Interface mutations in a nanobody designed against ClpS

The starting design is a nanobody (VHH) that sits against two helices and an adjoining loop of the bacterial ATP-dependent Clp protease adapter protein ClpS. All structures and effects described here come from prediction, not measurement. Numbering runs sequentially along each chain, without an antibody scheme.

Target sequence: MGPESPDSIPPHGPGNGDGDQDLDIGVVVRPRTRTRKPSMYKVLMLNDDYTPMEFVVHVLERFFAKTRDEATSIMLQVHQRGVGICGVFTYEVAESKVTQVMDLARQNQHPLQCTIEKD

Starting nanobody sequence: EVQLVESGGRLVRTGGSLRLSCAASGLTSSDYLASWFRQAPGKEREVVADIVLGNGVTWHADFVKGRFTISRDNAKNTVYLQMNSLKPEDTAVYYCARPTLSYFLGPYHWGQGTQVTVSS

Predicted starting complex, target first:
């Protein structure tokens, strides 16, 4: 019999939660890293001649947490200026919002376009 | 047919005030949007203000913000433009307008216009 263990197929141990890193009492591993707020991005809505005004208001209410009055104001801005700001978010949230809006618009056969721009 | 009749345009001094009215008749369904436009001599017609008739939300062009206010009285089918702190640059024919197609961008029904003249 070799000296090697017959503990033959131990599952891997617990995850990587080594206590020394998590429980380093002698060293406060509070980051000395300078935390900065993440870069923020505007979600922009673009005017077109075919998307109904009521759909734009609905999208702003549903995906951007606008009240009806706020959503109507942004819709008028899109209509008259060609572009309106729907909200400001972190990059990943802004991208998710653009995807949700454009998916819903296409499901309803509207050509509505959104994009993002660094704030 | 839709008819839009503007009134209230006249000669006023710089710094003066004026209220324009637009009475609408012949509407066959709820209007969604009403607008004021203006056209100065030699210039293209430009939008001054919008109002969404259902909830009263407004939009004003930057060149009139703080000075002009669009409003409505739905019971009278009338839209107003209150014009304060008038400047010679505001001299124009003022038109009220409603979209001809439902709630999409498109051709407008236009009134005949009312002349506003602002003197020094």
């Amino acid at each position: 019999m070799g000296p090697e263990s017959p503990d033959s197929i131990p599952p891997h141990g617990p995850g990587n939660g080594d206590g020394d890193q998590d429980l380093d009492i002698g060293v406060v591993v509070r980051p000395r890293t300078r935390t900065r707020k993440p870069s923020m991005y505007k979600v922009l809505m673009l005017n077109d001649d075919y998307t109904p005004m009521e759909f734009v208001v609905h999208v702003l209410e549903r995906f951007f947490a606008k009240t009806r009055d706020e959503a109507t104001s942004i819709m008028l801005q899109v209509h008259q200026r060609g572009v309106g700001i729907c909200g400001v978010f972190t990059y990943e949230v802004a991208e998710s919002k653009v995807t949700q809006v454009m998916d819903l618009a296409r499901q309803n056969q509207h050509p509505l376009q959104c994009t993002i721009e660094k704030d | 047919e839709v008819q839009l009749v503007e009134s209230g345009g006249r000669l006023v001094r710089t710094g003066g005030s004026l209220r324009l009215s637009c009475a609408a008749s012949g509407l066959t369904s709820s209007d969604y949007l009403a607008s004021w436009f203006r056209q100065a001599p030699g210039k293209e017609r430009e939008v001054v203000a919008d109002i969404v008739l259902g909830n009263g939300v407004t939009w004003h062009a930057d060149f009139v913000k703080g000075r002009f206010t669009i409003s409505r009285d739905n019971a009278k089918n009338t839209v107003y433009l209150q014009m304060n702190s008038l400047k010679p640059e505001d001299t124009a024919v003022y038109y009220c307008a409603r979209p001809t197609l439902s709630y999409f961008l498109g051709p407008y029904h236009w009134g005949q216009g009312t002349q506003v003249t602002v003197s020094s």

In CDR1, Tyr32 rests against target Met53 and Glu54, and Leu33 against Met53. In CDR2, Val52, Val57 and Trp59 cover the target helix that carries Thr72 and Leu76, while Asp50 and Asn55 hydrogen-bond to target Gln80 and Thr72, respectively. Framework Val47 also meets target Gln80, and Asp62 forms a salt bridge with target Arg81. In CDR3, Tyr103, Phe104 and Leu105 line the target loop from Asp49 to Pro52. Each mutant is compared with its parent, the best design so far.

The mutant N55Q+Y103F+F104I is predicted to bind worse. It alters the hydrogen-bond partner of target Thr72 and both aromatic residues beside target Pro52. Its position on the target is uncertain, and no single mutation can be blamed.

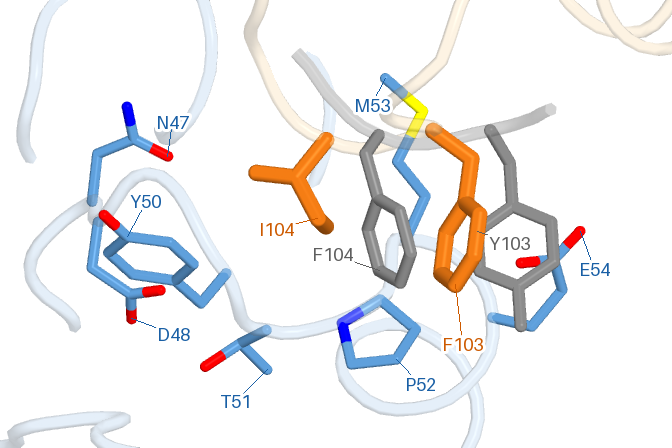
Binder F104I and Y103F, with old side chains in gray, new ones in orange and target residues, including Tyr50, Thr51 and Pro52, in blue. In every panel, a dashed line is a polar contact in that particular model; the description keeps to bonds found in a majority of the models.

V57N is strongly disfavored by the calculation. The parent's valine lies against target Asp69, Thr72 and Ser73. No reliable placement emerges for the mutant, but the result suggests that compact nonpolar packing suits this patch despite its polar residues.

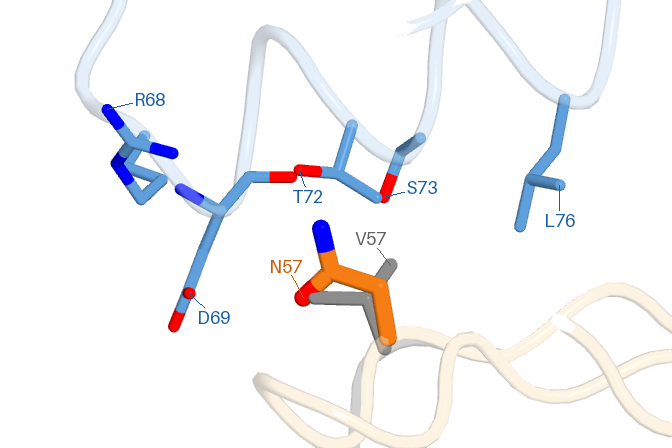
Binder V57N, overlaid on the parent's pose, near target Asp69, Thr72 and Ser73.

With Y32F+V52K+L105S, the modelled interaction gets much weaker. Binder Val52 normally sits against target Thr72 and Leu76, where a long, charged lysine plausibly fits poorly. The new contacts are unresolved, and the other two mutations may contribute.

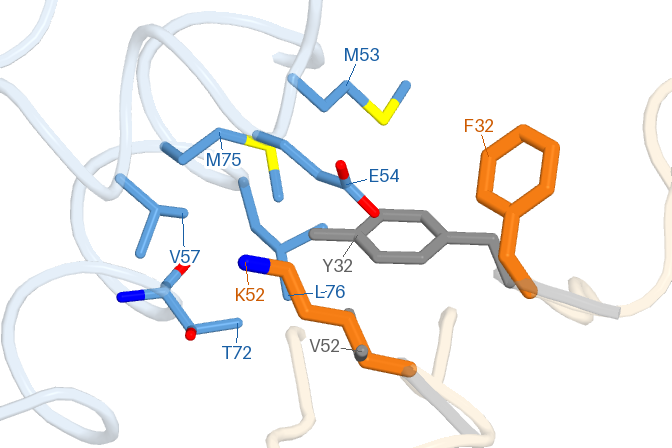
Binder V52K and Y32F, overlaid on the parent's pose, near target Met53, Glu54, Thr72 and Leu76.

Y103W is predicted to be deleterious. The parent's tyrosine leans on target Pro52. Aromatic rings often pair well with proline, but the larger indole may be harder to accommodate, although the mutant's geometry is too uncertain to confirm this.

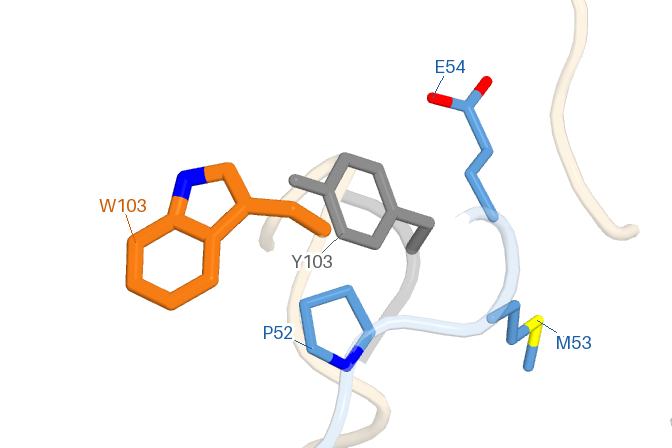
Binder Y103W beside target Pro52, Met53 and Glu54.

The V52I mutant is predicted to bind far worse. Isoleucine keeps valine's branching and adds just one carbon against target Thr72 and Leu76, yet the complex is no longer well defined. This suggests very little spare room.

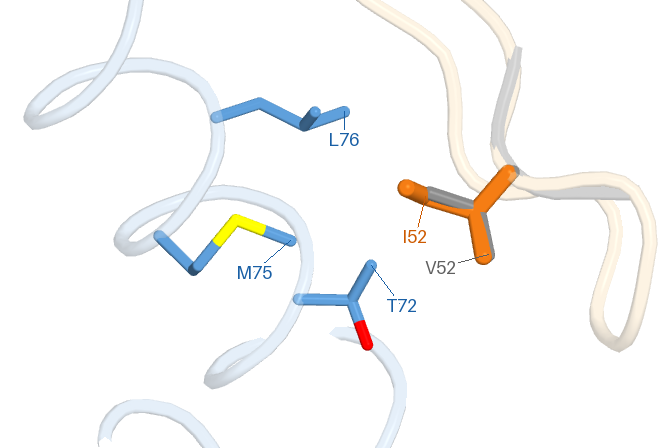
Binder V52I, overlaid on the parent's pose, near target Thr72, Met75 and Leu76.

V52L makes the modelled interaction much weaker. Leucine moves the branch point outward, and again no dependable pose results. Fit against target Thr72 and Leu76 therefore seems to depend on size as well as hydrophobicity.

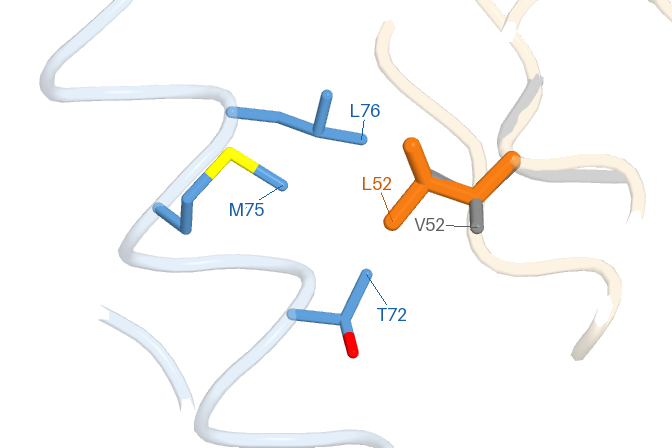
Binder V52L, overlaid on the parent's pose, near target Thr72, Met75 and Leu76.

The calculation disfavors Y103G. Glycine removes the ring that meets target Pro52 and probably loosens CDR3. Either effect could matter, and the poorly defined complex does not distinguish them.

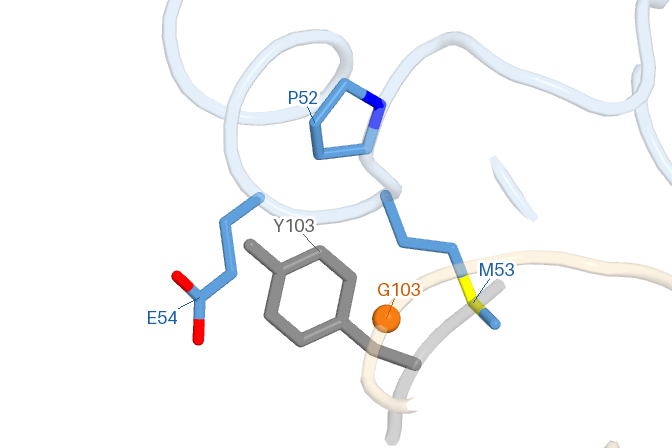
Binder Y103G beside target Pro52, Met53 and Glu54.

V52Y+V57G+F104Y is predicted to be highly deleterious. Around target Thr72, one binder valine becomes a bulky ring and the other loses its side chain, while the ring beside target Tyr50 gains a hydroxyl. The mutant cannot be placed reliably, but earlier single mutants suggest that the valine replacements could account for the loss.

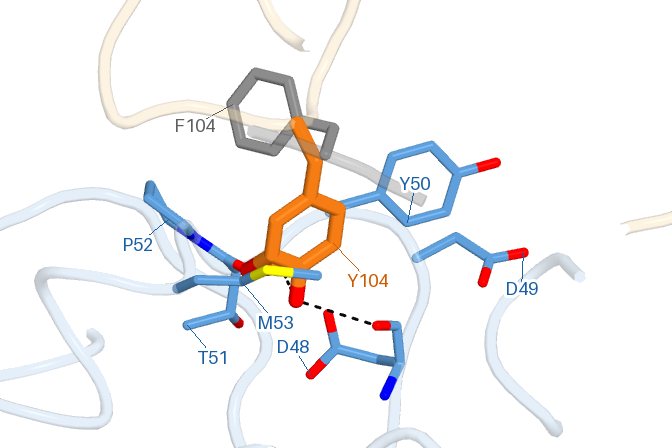
Binder F104Y beside the target segment from Asp48 to Met53.

With D50Q, the nanobody is predicted to bind much worse. The parent's aspartate touches and hydrogen-bonds to target Gln80. Glutamine can also form hydrogen bonds, so its extra length or missing charge is the likely problem, though its contacts remain undetermined.

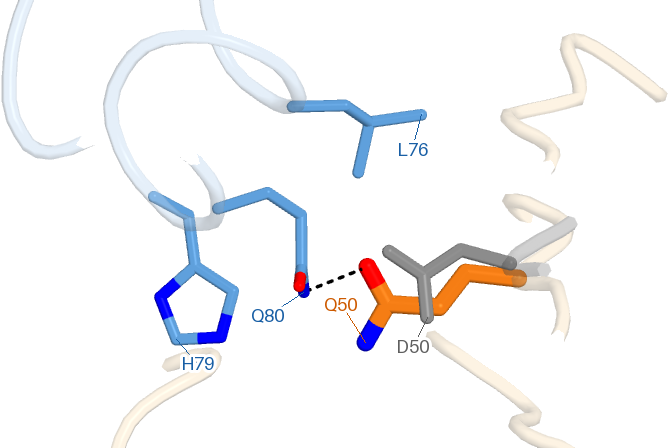
Binder D50Q beside target Leu76, His79 and Gln80.

N55D is heavily disfavored by the calculation. The parent's asparagine hydrogen-bonds to target Thr72. Aspartate has a similar shape but lacks a side-chain donor and would bring negative charge near target Asp69. Without a trustworthy pose, both explanations are tentative.

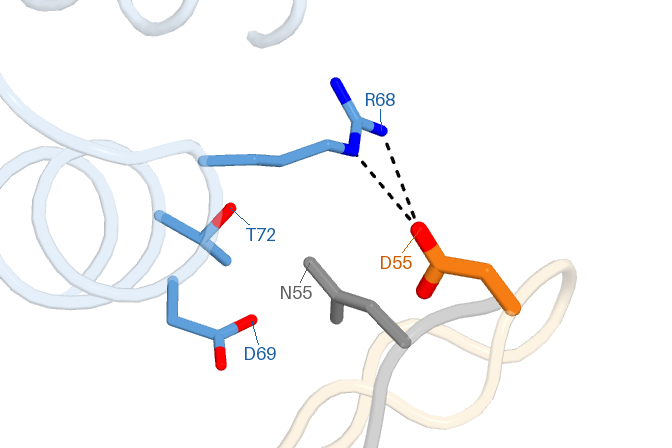
Binder N55D beside target Arg68, Asp69 and Thr72.

For V57L, the modelled interaction gets far weaker. Leucine keeps the site facing target Asp69, Thr72 and Ser73 nonpolar, yet the mutant has no clear binding mode. Together with V57N, this points to a need for valine's short, beta-branched shape.

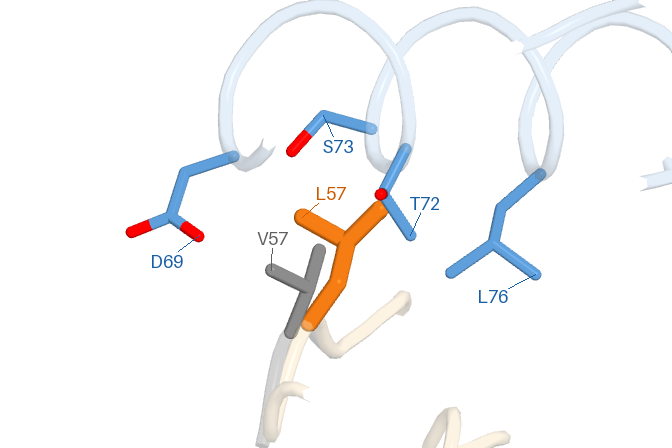
Binder V57L, overlaid on the parent's pose, near target Asp69, Thr72, Ser73 and Leu76.

The N55H mutant is predicted to bind worse. Its contacts are uncertain, but an imidazole may not reproduce the amide's hydrogen bond to target Thr72. The penalty is milder than for aspartate, perhaps because histidine can donate a hydrogen bond and adds no negative charge.

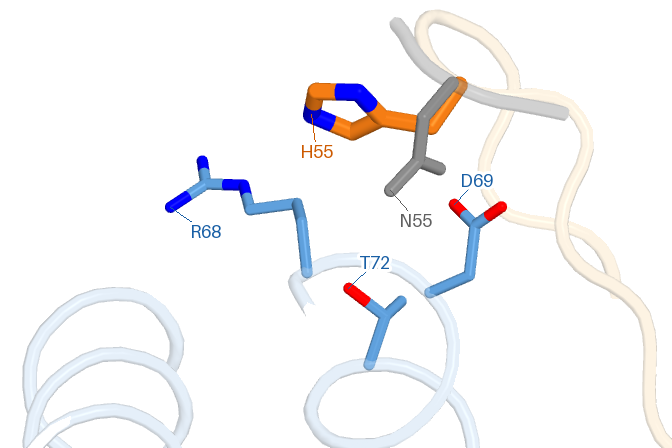
Binder N55H beside target Arg68, Asp69 and Thr72.

The calculation strongly disfavors L33F+V57L+Y103H. The side chains facing target Met53, Thr72 and Pro52 all change, leaving the complex ill defined. Since V57L alone carries a large penalty, little can be concluded about the other two mutations.

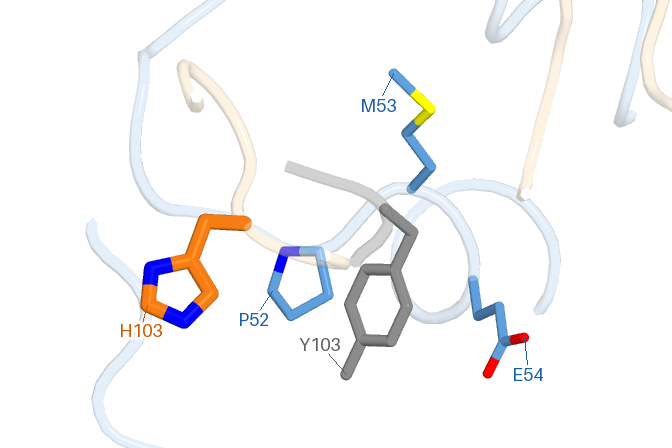
Binder Y103H, overlaid on the parent's pose, near target Pro52, Met53 and Glu54.

With L105N, the modelled interaction gets much stronger. Leucine lies against target Asp49 and His79, whereas asparagine stays against Asp49 and hydrogen-bonds to it. Giving this carboxylate a polar partner probably explains the gain, which comes even though binder Phe104 loses contact with target Pro52. This mutant replaces the starting design as the parent.

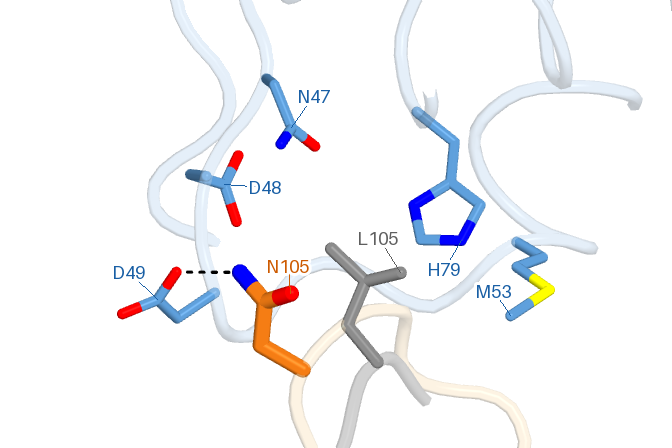
Binder L105N beside target Asn47, Asp48, Asp49 and His79.

Y32R+D50T+T58G is predicted to bind far worse than the new parent. In that parent, Tyr32 contacts target Met53, Glu54 and Met75, Asp50 hydrogen-bonds to target Gln80, and Thr58 only grazes target Leu76. Lost aromatic packing or a lost hydrogen bond could be responsible, but the mutant yields no credible pose.

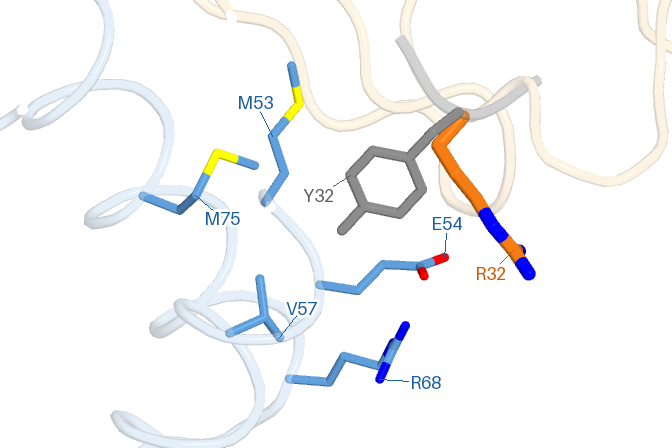
Binder Y32R, overlaid on the parent's pose, near target Met53, Glu54 and Met75.

V52E+V57H+T58Y is sharply disfavored by the calculation. Larger, more polar residues replace both valines around target Thr72, and a ring is added near target Leu76. The resulting contacts are unknown, but the loss agrees with the sensitivity of each valine on its own.

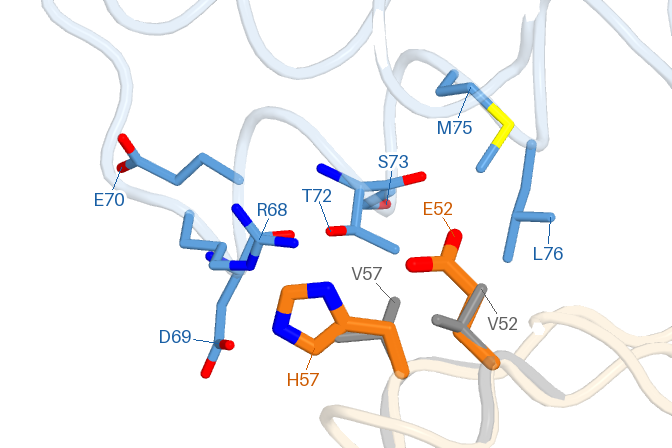
Binder V57H and V52E, overlaid on the parent's pose, near target Asp69, Thr72, Ser73 and Leu76.

Y108F is predicted to be strongly deleterious. This CDR3 tyrosine only brushes target His79, and phenylalanine makes no consistent target contact. So slight a contact does not explain the size of the effect, although the mutation singles out the hydroxyl as important.

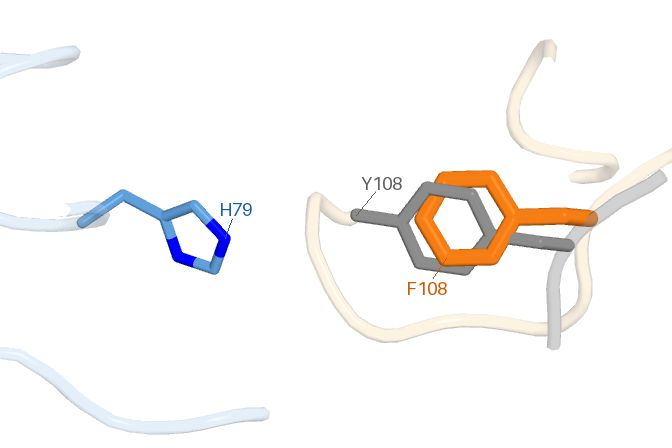
Binder Y108F beside target His79.

S102T+Y103R+F104M is predicted to be beneficial. Binder Thr102 keeps serine's backbone hydrogen bond with target Met53, and Arg103 retains contact with target Tyr50 but not Pro52. The parent's Phe104 touches target Asn47, Met53, Met75 and His79. Methionine gives up Asn47, keeps the others and reaches target Thr51, Val56 and Val78, while its backbone hydrogen-bonds to the Thr51 backbone and to His79. Binder Leu33 meanwhile loses contact with target Met53. The flexible methionine may fill this largely hydrophobic recess better than a rigid ring, but its contribution is not isolated. All three mutations pass into the parent.

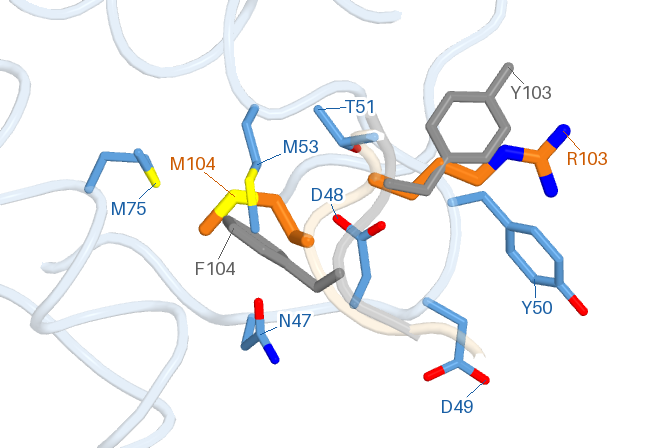
Binder F104M and Y103R beside target Tyr50, Thr51, Met53 and Met75.

Y32R alone makes the modelled interaction much weaker. The parent's tyrosine covers target Met53, Glu54 and Met75. Arginine could in principle pair with the glutamate, but no convincing pose emerges, suggesting that a ring against the two methionines is worth more. The parent is retained.

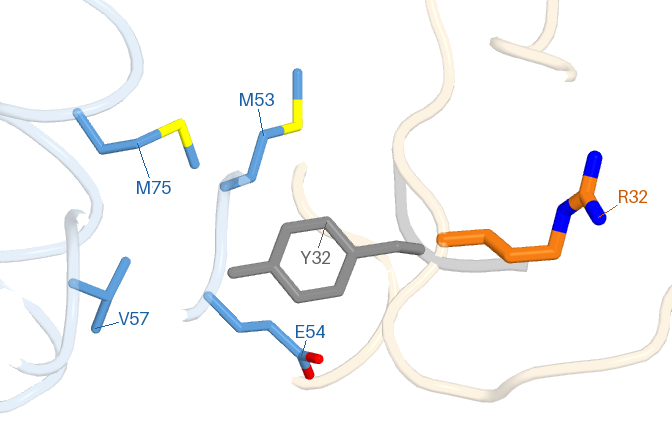
Binder Y32R, overlaid on the parent's pose, near target Met53, Glu54, Val57 and Met75.

The best design in the series is S102T+Y103R+F104M+L105N, which has a confidently modelled interface and is predicted to bind far better than the start.

Final nanobody sequence: EVQLVESGGRLVRTGGSLRLSCAASGLTSSDYLASWFRQAPGKEREVVADIVLGNGVTWHADFVKGRFTISRDNAKNTVYLQMNSLKPEDTAVYYCARPTLTRMNGPYHWGQGTQVTVSS

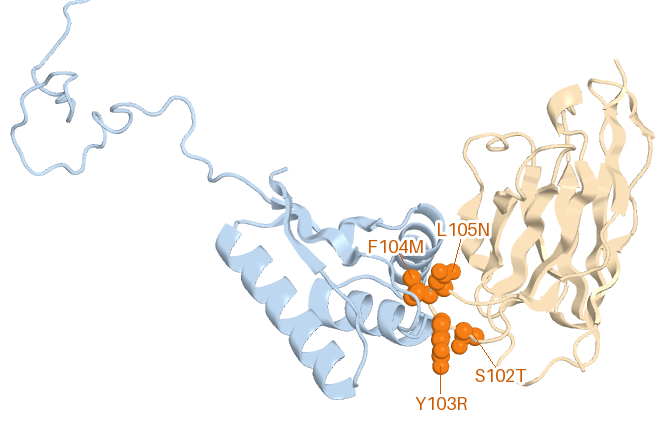
The final complex, with the target in pale blue, the binder in pale orange and side chains that differ from the start as orange spheres.

Against the ClpS helix bearing Thr72 and Leu76, the predictions favor compact valines at binder positions 52 and 57, with Asp50 and Asn55 supplying hydrogen bonds to target Gln80 and Thr72. They also favor keeping binder Tyr32 over target Met53 and Met75. Binder Val47, Trp59 and Asp62 retain their contacts but are untested.

In CDR3, the clearest predicted preferences are for asparagine at 105, as a donor to target Asp49, and tyrosine at 108, which hydrogen-bonds to target His79 in the final model. Binder Met104, reaching toward target Val56, Met75 and Val78, is favored in combination with Thr102 and Arg103. The calculations argue against larger side chains at binder position 52, leucine or asparagine at 57, glutamine at 50, aspartate or histidine at 55, arginine at 32, glycine or tryptophan at 103, and removal of the hydroxyl at 108.